# Designing an antibody against a CopG family regulator

How does an antibody grip a site that is both highly charged and greasy? On this CopG family transcriptional regulator from Myxococcota, a lysine-rich strand lies beside helices bearing hydrophobic and acidic side chains. A binder must accommodate all three kinds of chemistry, along with the strand's backbone.

The target sequence: MAKFKIKPPKSLRGRLKDVAKQHDFGSESALVEHFVTRGLKVYGAPEDAPLGDQVEHVVEDQGYSSADELIEHLLLRGLRAYEEAEDDPAKLEERLRGLGYID

The starting antibody Fv: VH: EVQLVESGGGVVQPGRSLRLSCAASGFTFSKLGMHWVRQAPGKGLEWVAVIYSDGSKKYYADSVKGRFTISRDNSKSTLYLQMNNLRAEDTAVYYCARDLFYYLPVSGPLGLNLDYWGQGTLVTVSS VL: QSVLTQPPSVSAAPGQKVTISCSGSSSNIGDNDVSWYQQLPGTAPKLLIYDNSKRASGIPDRFSGSKSGTSATLGITGLQTGDEADYYCGTEDDSLDVNVFGGGTKLTVL

The two are predicted to dock like this:
Amino acid sequence: MAKFKIKPPKSLRGRLKDVAKQHDFGSESALVEHFVTRGLKVYGAPEDAPLGDQVEHVVEDQGYSSADELIEHLLLRGLRAYEEAEDDPAKLEERLRGLGYID
Amino acid sequence: EVQLVESGGGVVQPGRSLRLSCAASGFTFSKLGMHWVRQAPGKGLEWVAVIYSDGSKKYYADSVKGRFTISRDNSKSTLYLQMNNLRAEDTAVYYCARDLFYYLPVSGPLGLNLDYWGQGTLVTVSS
Amino acid sequence: QSVLTQPPSVSAAPGQKVTISCSGSSSNIGDNDVSWYQQLPGTAPKLLIYDNSKRASGIPDRFSGSKSGTSATLGITGLQTGDEADYYCGTEDDSLDVNVFGGGTKLTVL
Repeated sequence: MAKFKIKPPKSLRGRLKDVAKQHDFGSESALVEHFVTRGLKVYGAPEDAPLGDQVEHVVEDQGYSSADELIEHLLLRGLRAYEEAEDDPAKLEERLRGLGYID
Repeated sequence: EVQLVESGGGVVQPGRSLRLSCAASGFTFSKLGMHWVRQAPGKGLEWVAVIYSDGSKKYYADSVKGRFTISRDNSKSTLYLQMNNLRAEDTAVYYCARDLFYYLPVSGPLGLNLDYWGQGTLVTVSS
Repeated sequence: QSVLTQPPSVSAAPGQKVTISCSGSSSNIGDNDVSWYQQLPGTAPKLLIYDNSKRASGIPDRFSGSKSGTSATLGITGLQTGDEADYYCGTEDDSLDVNVFGGGTKLTVL
């Protein structure tokens, strides 16, 4: 089975680095993994399946045109969630829980 | 068992063309990007080209742009390198190699994470 | 010459430790993950390290990788005569839109 590696578009890397730093993720890679795994869960991916199978499931089930489209959407969704509520910790927590990023 | 087997190397005069092939087996060829890497005698590794898993995009080293074309036929699990207008400095062993990763999303030349390599095929350009 | 600079050669005795450096820039090592390759005489290269520090399948833990700023380092401990080989770093260069290898380092085990 092929290994998956999420390689964010260059246009998003600055935003990912900024959010990861501001919210104490250990790295840009850790933030990316968070956005993808939580986003796949929100769209009903089988959580115990390999990442590739989860992605394929959501692409088919939700009607994305490609795995690339899905991943880019999940990264943008996560970025917007963390950026739009940047100044108020209580509002950020409420938004993130509602969007599925925290329990 | 993953295997990559190159063929098509040989001795040619400057200005001529050669087409290299790389037969792949033991993995789902259509899911991974593929690369050509060359090594001149007694020299280091030089990355040559990459092609995306679906063939949609290709990237080349500056030294070969406009002269070499990478292509693939996923129905035959085969990678190709068409080399035109060959020069003495193109003399090298040519390796095909596969990406370790299925990248998502993909952009640019994919990076270098080459977990399986062929044995190489020698191209000699000699006047 | 490559945009990634490696020392041409290094040497050490069996059982000792060596490091092999790979120096680049912000557009390559600075922003992209680094991989390392071993090429034994007369053979195709073999992947040792990917994602800066992760060992490829079957690679013993005597091999390690790290990255800081625009430089990467391959570490080899417990040197064996079978480690005599050429070693290459590799990464993407964002400004050139290509992949690049370092110039290579010949390791001699004396």

All structures and binding outcomes here are computed, not measured. Residues are numbered sequentially along each chain, not by an antibody convention, and those marked heavy or light belong to the antibody.

At the start, heavy Tyr102 and Leu104 in CDR-H3 form backbone hydrogen bonds with the target's strand at Lys3, Lys5 and Lys7. Acidic light-chain residues make salt bridges to the target's Lys5, Lys7, Lys10, Arg13 and Lys17. Each step modifies the best design so far and is compared with it.

## Step 1. What happens with phenylalanine in place of heavy Tyr102, aspartate in place of heavy Tyr103 and isoleucine in place of heavy Leu104?

The design is predicted to bind far worse and is set aside. The original trio follows the target's strand, with the leucine reaching the target's Phe4, Ala67 and Ile71. The variant cannot be placed reliably, so its contacts offer no explanation and no single substitution can be blamed.

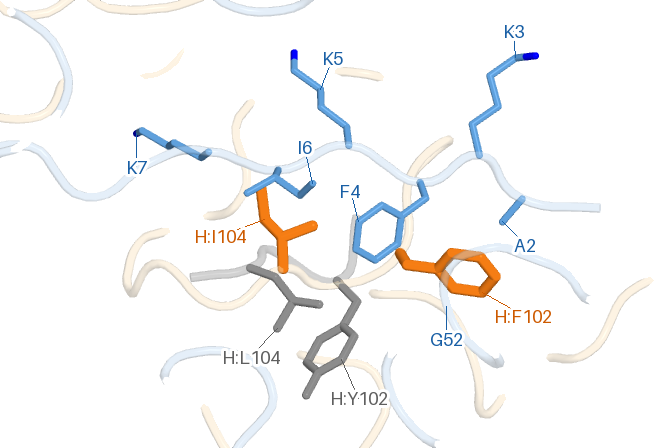
Isoleucine at heavy 104 and phenylalanine at heavy 102 near target residues Ala2 to Lys7, with old side chains gray, new ones orange and target residues blue. The close-ups each come from a single predicted structure, whose polar contacts are dashed; the text counts only contacts that most of the models share.

## Step 2. How do methionine in place of heavy Leu104 and isoleucine in place of light Glu92 fare?

Predicted affinity falls, and neither is kept. Methionine preserves the leucine's contacts. Isoleucine, in CDR-L3, only grazes the target's Lys7, where glutamate made a salt bridge. That lost charge pair is a plausible cause, though light Asp94 also loses its bridge to the target's Arg13.

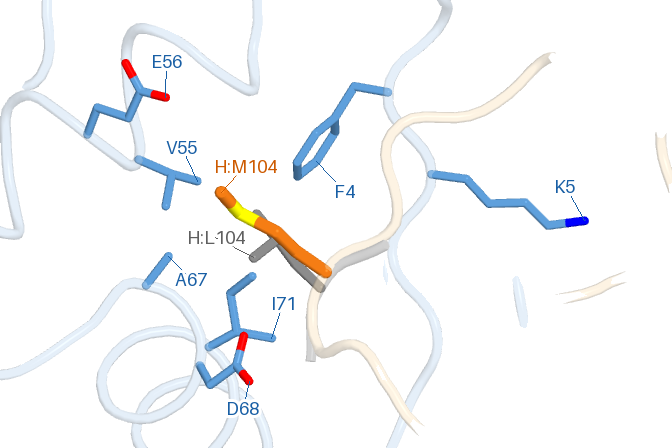
Methionine at heavy 104 with target Phe4, Val55, Ala67 and Ile71.

## Step 3. What does glutamine in place of light Asp94 do?

It is predicted to be neutral, so aspartate stays. This CDR-L3 position gives up its salt bridge to the target's Arg13, remains against the target's Lys10 and gains a backbone-mediated hydrogen bond there. The bridge may be worth little, or the new bond may compensate.

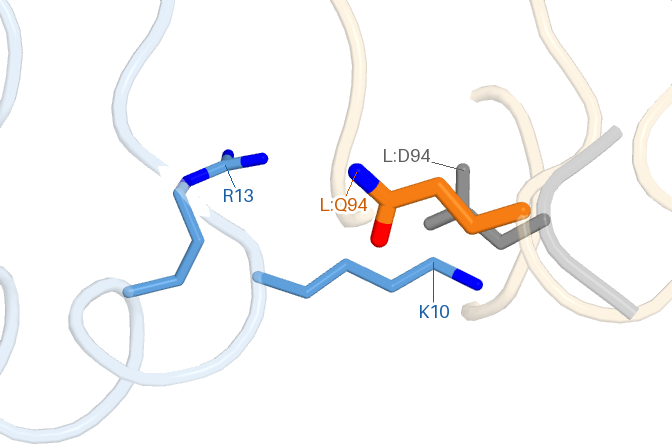
Glutamine at light 94 with target Lys10 and Arg13.

## Step 4. What follows from phenylalanine in place of heavy Leu32 and arginine in place of heavy Leu110?

The pair is predicted to destabilize the complex and is dropped. Phenylalanine, in CDR-H1, makes fuller contact with the target's Ala2, while arginine, in CDR-H3, loses the leucine's faint contact with the target's Lys7. Heavy Tyr102 also loses its backbone bond to the target's Lys5, suggesting that one or both substitutions disturb the strand pairing.

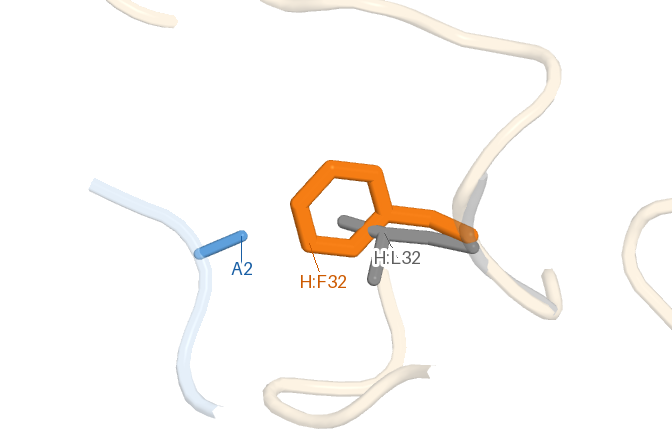
Phenylalanine at heavy 32 with target Ala2.

## Step 5. What is the effect of arginine in place of light Asp31?

Computed binding holds about level, and the substitution is not adopted. Aspartate in CDR-L1 pairs with the target's Lys17, whereas arginine finds no lasting partner. Tolerance of a charge reversal suggests that this bridge contributes little, as is common for solvent-exposed ion pairs.

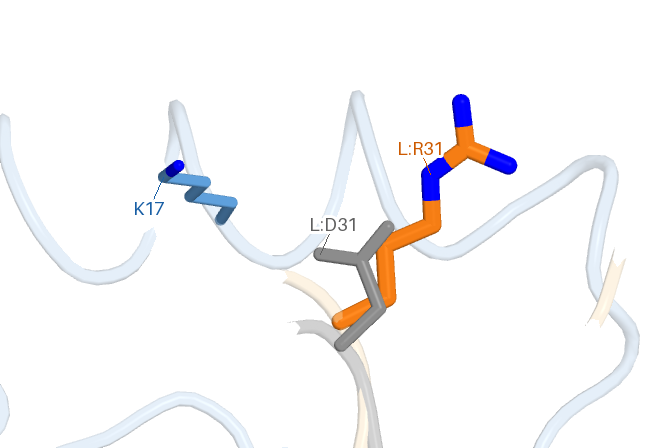
Arginine at light 31 with target Lys17.

## Step 6. How does isoleucine in place of heavy Tyr102 fare?

Predicted affinity rises, making this the best design so far. Isoleucine keeps the backbone bonds to the target's Lys3 and Lys5 and the contact with its Phe4, and adds its Ala2. Heavy Leu104 now also meets the target's Ile6. Beta-branched side chains favor extended backbones, which may help the loop lie along the strand.

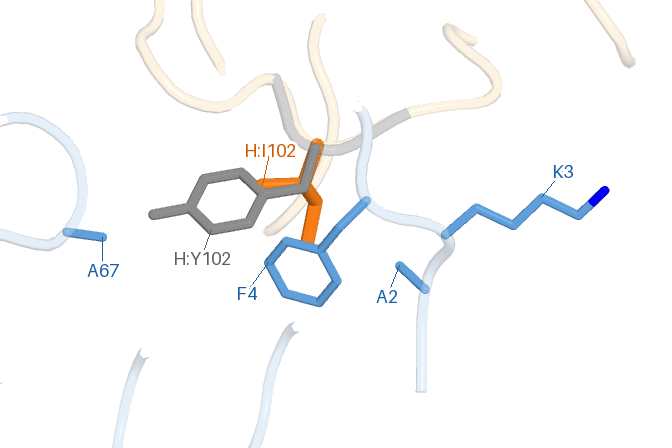
Isoleucine at heavy 102 with target Ala2, Lys3, Phe4 and Ala67.

## Step 7. What happens with aspartate in place of heavy Leu32, valine in place of heavy Leu110 and serine in place of light Asp33?

This variant is predicted to bind worse and goes no further. Both heavy positions have marginal contact at most, before and after. In CDR-L1, serine replaces a salt bridge to the target's Lys5 with a hydrogen bond. Losing that charge attraction is a likely cost, although it is not tested alone.

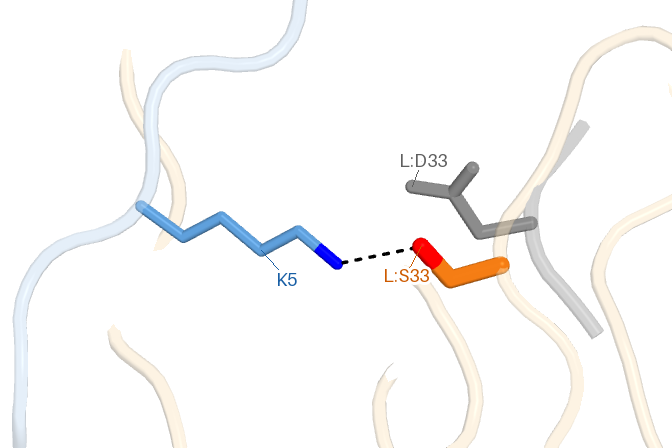
Serine at light 33 with target Lys5.

## Step 8. What does tyrosine in place of heavy Phe101 do?

Predicted affinity is essentially unchanged, so phenylalanine remains. Either ring rests against the target's Lys3 and Lys5, and tyrosine also touches its Phe4. Aromatic faces suit lysine's long hydrocarbon stem, and the added hydroxyl seems to matter little.

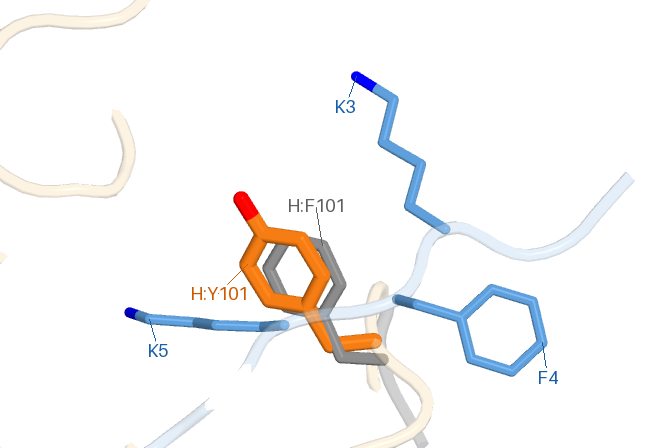
Tyrosine at heavy 101 with target Lys3, Phe4 and Lys5.

## Step 9. What is the effect of threonine in place of heavy Val106?

The substitution is predicted to be neutral and is left behind. These similarly shaped CDR-H3 residues both hydrogen-bond to the target's Asp68 through the backbone, which probably explains why side-chain polarity makes little difference.

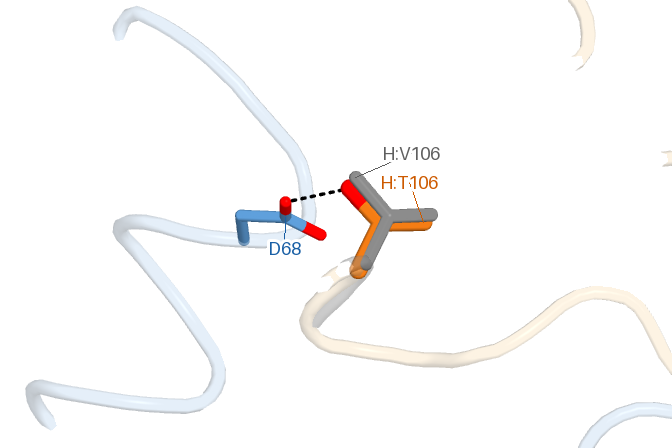
Threonine at heavy 106 with target Asp68.

## Step 10. What follows from glutamate in place of heavy Ile102, glutamine in place of heavy Tyr103 and isoleucine in place of heavy Leu104?

Computed binding goes down sharply, and the trio is discarded. Position 102 loses its backbone bond to the target's Lys5, and position 103 no longer rests on the target's Lys5 and Lys7. Position 104 loses its strand bonds and, of its hydrophobic partners, keeps only the target's Phe4. The loop appears to peel away, though the cause cannot be narrowed to one substitution.

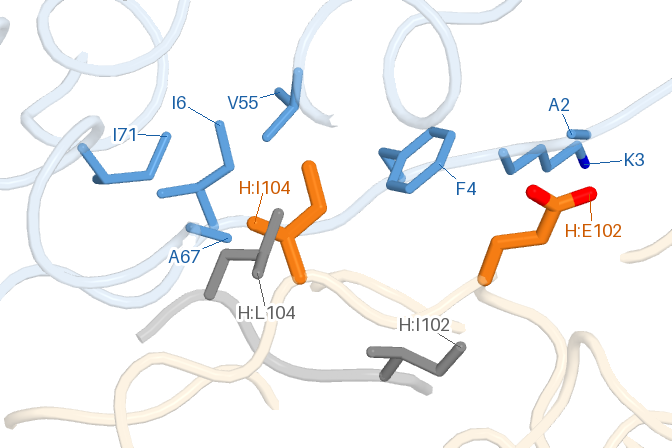
Isoleucine at heavy 104 and glutamate at heavy 102 with target Phe4, Ile6, Val55 and Ile71.

## Step 11. What happens with tyrosine in place of heavy Phe101, tryptophan in place of heavy Leu104 and leucine in place of heavy Pro105?

The design is predicted to bind better, and all three carry forward. Tryptophan retains the strand bonds and the leucine's contacts with the target's Phe4, Ile6, Val55 and Ile71, while extending to its Leu51, Gly52 and Ala67. Where proline met the target's Pro9 and Asp68, leucine meets its Ile6, Asp68, Ile71 and Glu72. Leucine also has the backbone NH that proline lacks, and takes over the hydrogen bond to the target's Asp68 from heavy Val106.

Tyrosine alone is predicted to be neutral in step 8, so fuller hydrophobic burial at 104 and 105 is the likelier explanation, with their separate shares unknown.

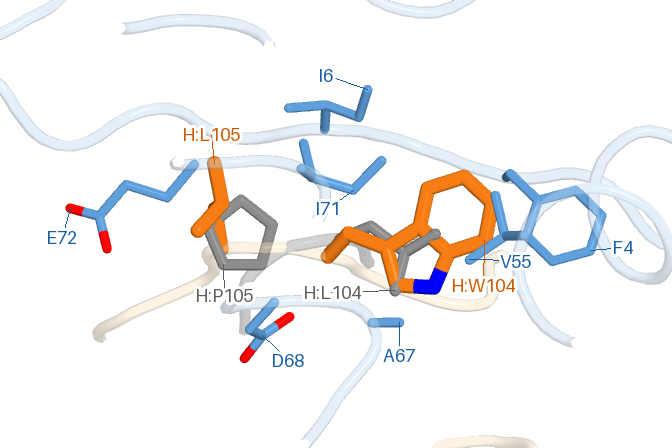
Tryptophan at heavy 104 and leucine at heavy 105 with target Phe4, Ile6, Val55, Asp68 and Ile71.

## Step 12. How do glutamine in place of heavy Ile102, aspartate in place of heavy Tyr103 and glutamate in place of light Asp51 fare?

Together they are predicted to be strongly deleterious, and none is retained. Glutamine loses the backbone bond to the target's Lys5, and glutamate, in CDR-L2, loses the salt bridge to it. Aspartate makes no stable contact with the lysines that tyrosine lay against. Even the unchanged heavy Trp104 loses its strand bonds. Negative charge apparently helps only when it is well placed.

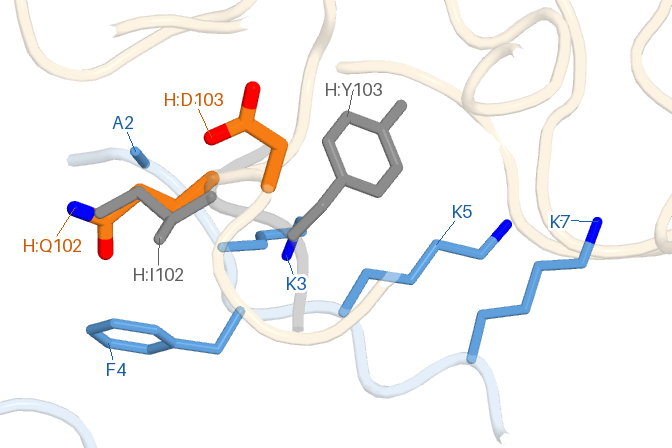
Glutamine at heavy 102 and aspartate at heavy 103 with target Lys3, Phe4, Lys5 and Lys7.

## Step 13. What do valine in place of heavy Tyr101 and phenylalanine in place of heavy Trp104 do?

Predicted affinity falls steeply, so both are rejected. Valine keeps tyrosine's neighbors but offers less surface. Phenylalanine keeps the strand bonds yet no longer reaches the target's Leu51 and Gly52, and heavy Tyr103 loses touch with the target's Lys7. Looser packing at either substituted position could contribute, though these modest contact changes do not fully explain so large a drop.

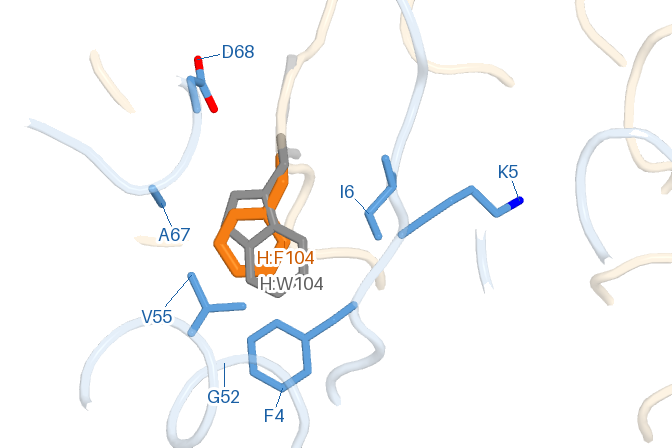
Phenylalanine at heavy 104 with target Phe4, Ile6, Gly52, Val55 and Ala67.

## Step 14. What is the effect of glycine in place of heavy Leu110?

Computed binding stays much the same, and leucine is retained. Either residue only brushes the target's Lys7, so this side chain seems to add little to the interface.

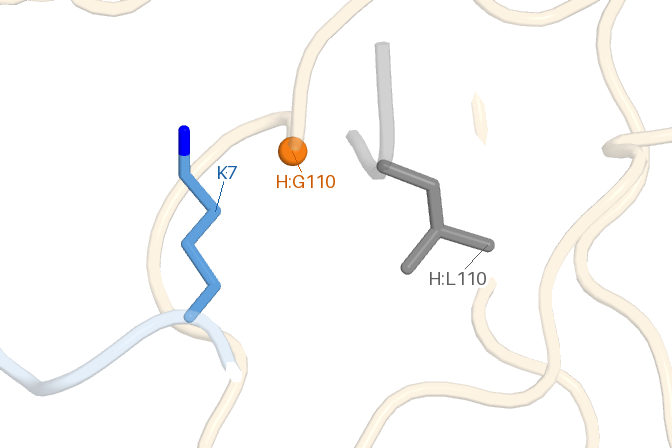
Glycine at heavy 110 with target Lys7.

## Step 15. What follows from leucine in place of heavy Val106 and glycine in place of heavy Leu110?

The pair is predicted to stabilize the complex, and both are kept. Position 106 still lies against the target's Lys7 and position 110 still skims it, so the contacts do not explain the gain. Since glycine alone is predicted to be neutral, the longer leucine may cover the lysine's stem better, perhaps helped by glycine's flexibility.

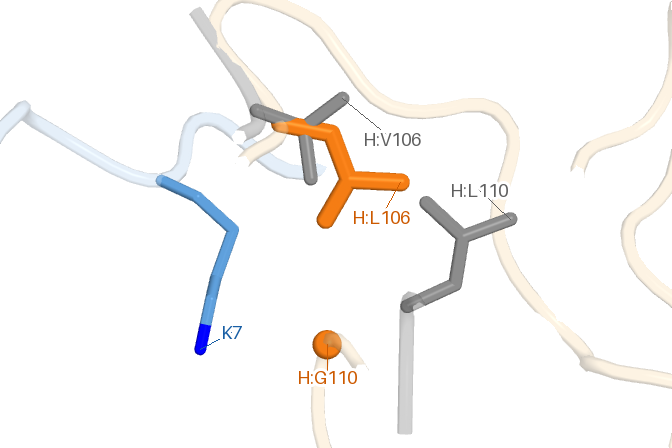
Leucine at heavy 106 and glycine at heavy 110 with target Lys7.

## What this target wants

The design from step 15 is the best overall, with a confidently modelled interface and far better predicted binding than the start. It carries heavy Tyr101, Ile102, Trp104, Leu105, Leu106 and Gly110, with the light chain unchanged.

Its sequences: VH: EVQLVESGGGVVQPGRSLRLSCAASGFTFSKLGMHWVRQAPGKGLEWVAVIYSDGSKKYYADSVKGRFTISRDNSKSTLYLQMNNLRAEDTAVYYCARDLYIYWLLSGPGGLNLDYWGQGTLVTVSS VL: QSVLTQPPSVSAAPGQKVTISCSGSSSNIGDNDVSWYQQLPGTAPKLLIYDNSKRASGIPDRFSGSKSGTSATLGITGLQTGDEADYYCGTEDDSLDVNVFGGGTKLTVL

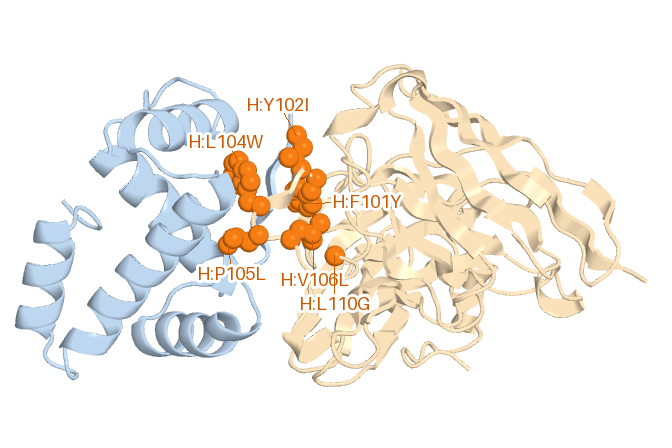
The final complex, with the target pale blue, the binder pale orange and side chains that differ from the start as orange spheres.

The predictions favor a CDR-H3 that pairs its backbone with the target's Lys3, Lys5 and Lys7 through heavy 102 and 104. Isoleucine suits heavy 102, and aromatic rings at heavy 101 and 103 lie well against the lysines. The best designs place tryptophan at heavy 104, among the target's Phe4, Ile6, Leu51, Val55, Ala67 and Ile71, followed by leucines at heavy 105 and 106.

The predictions also favor keeping light Asp33, Asp51 and Glu92 opposite the target's Lys5 and Lys7, though each is changed only in combination. The charges at light 31 and 94, and the side chain at heavy 110, appear individually dispensable. The combinations to avoid, all with much lower predicted affinity, put charged or amide side chains at heavy 102 or 103, or shrink the rings at heavy 101 and 104 together.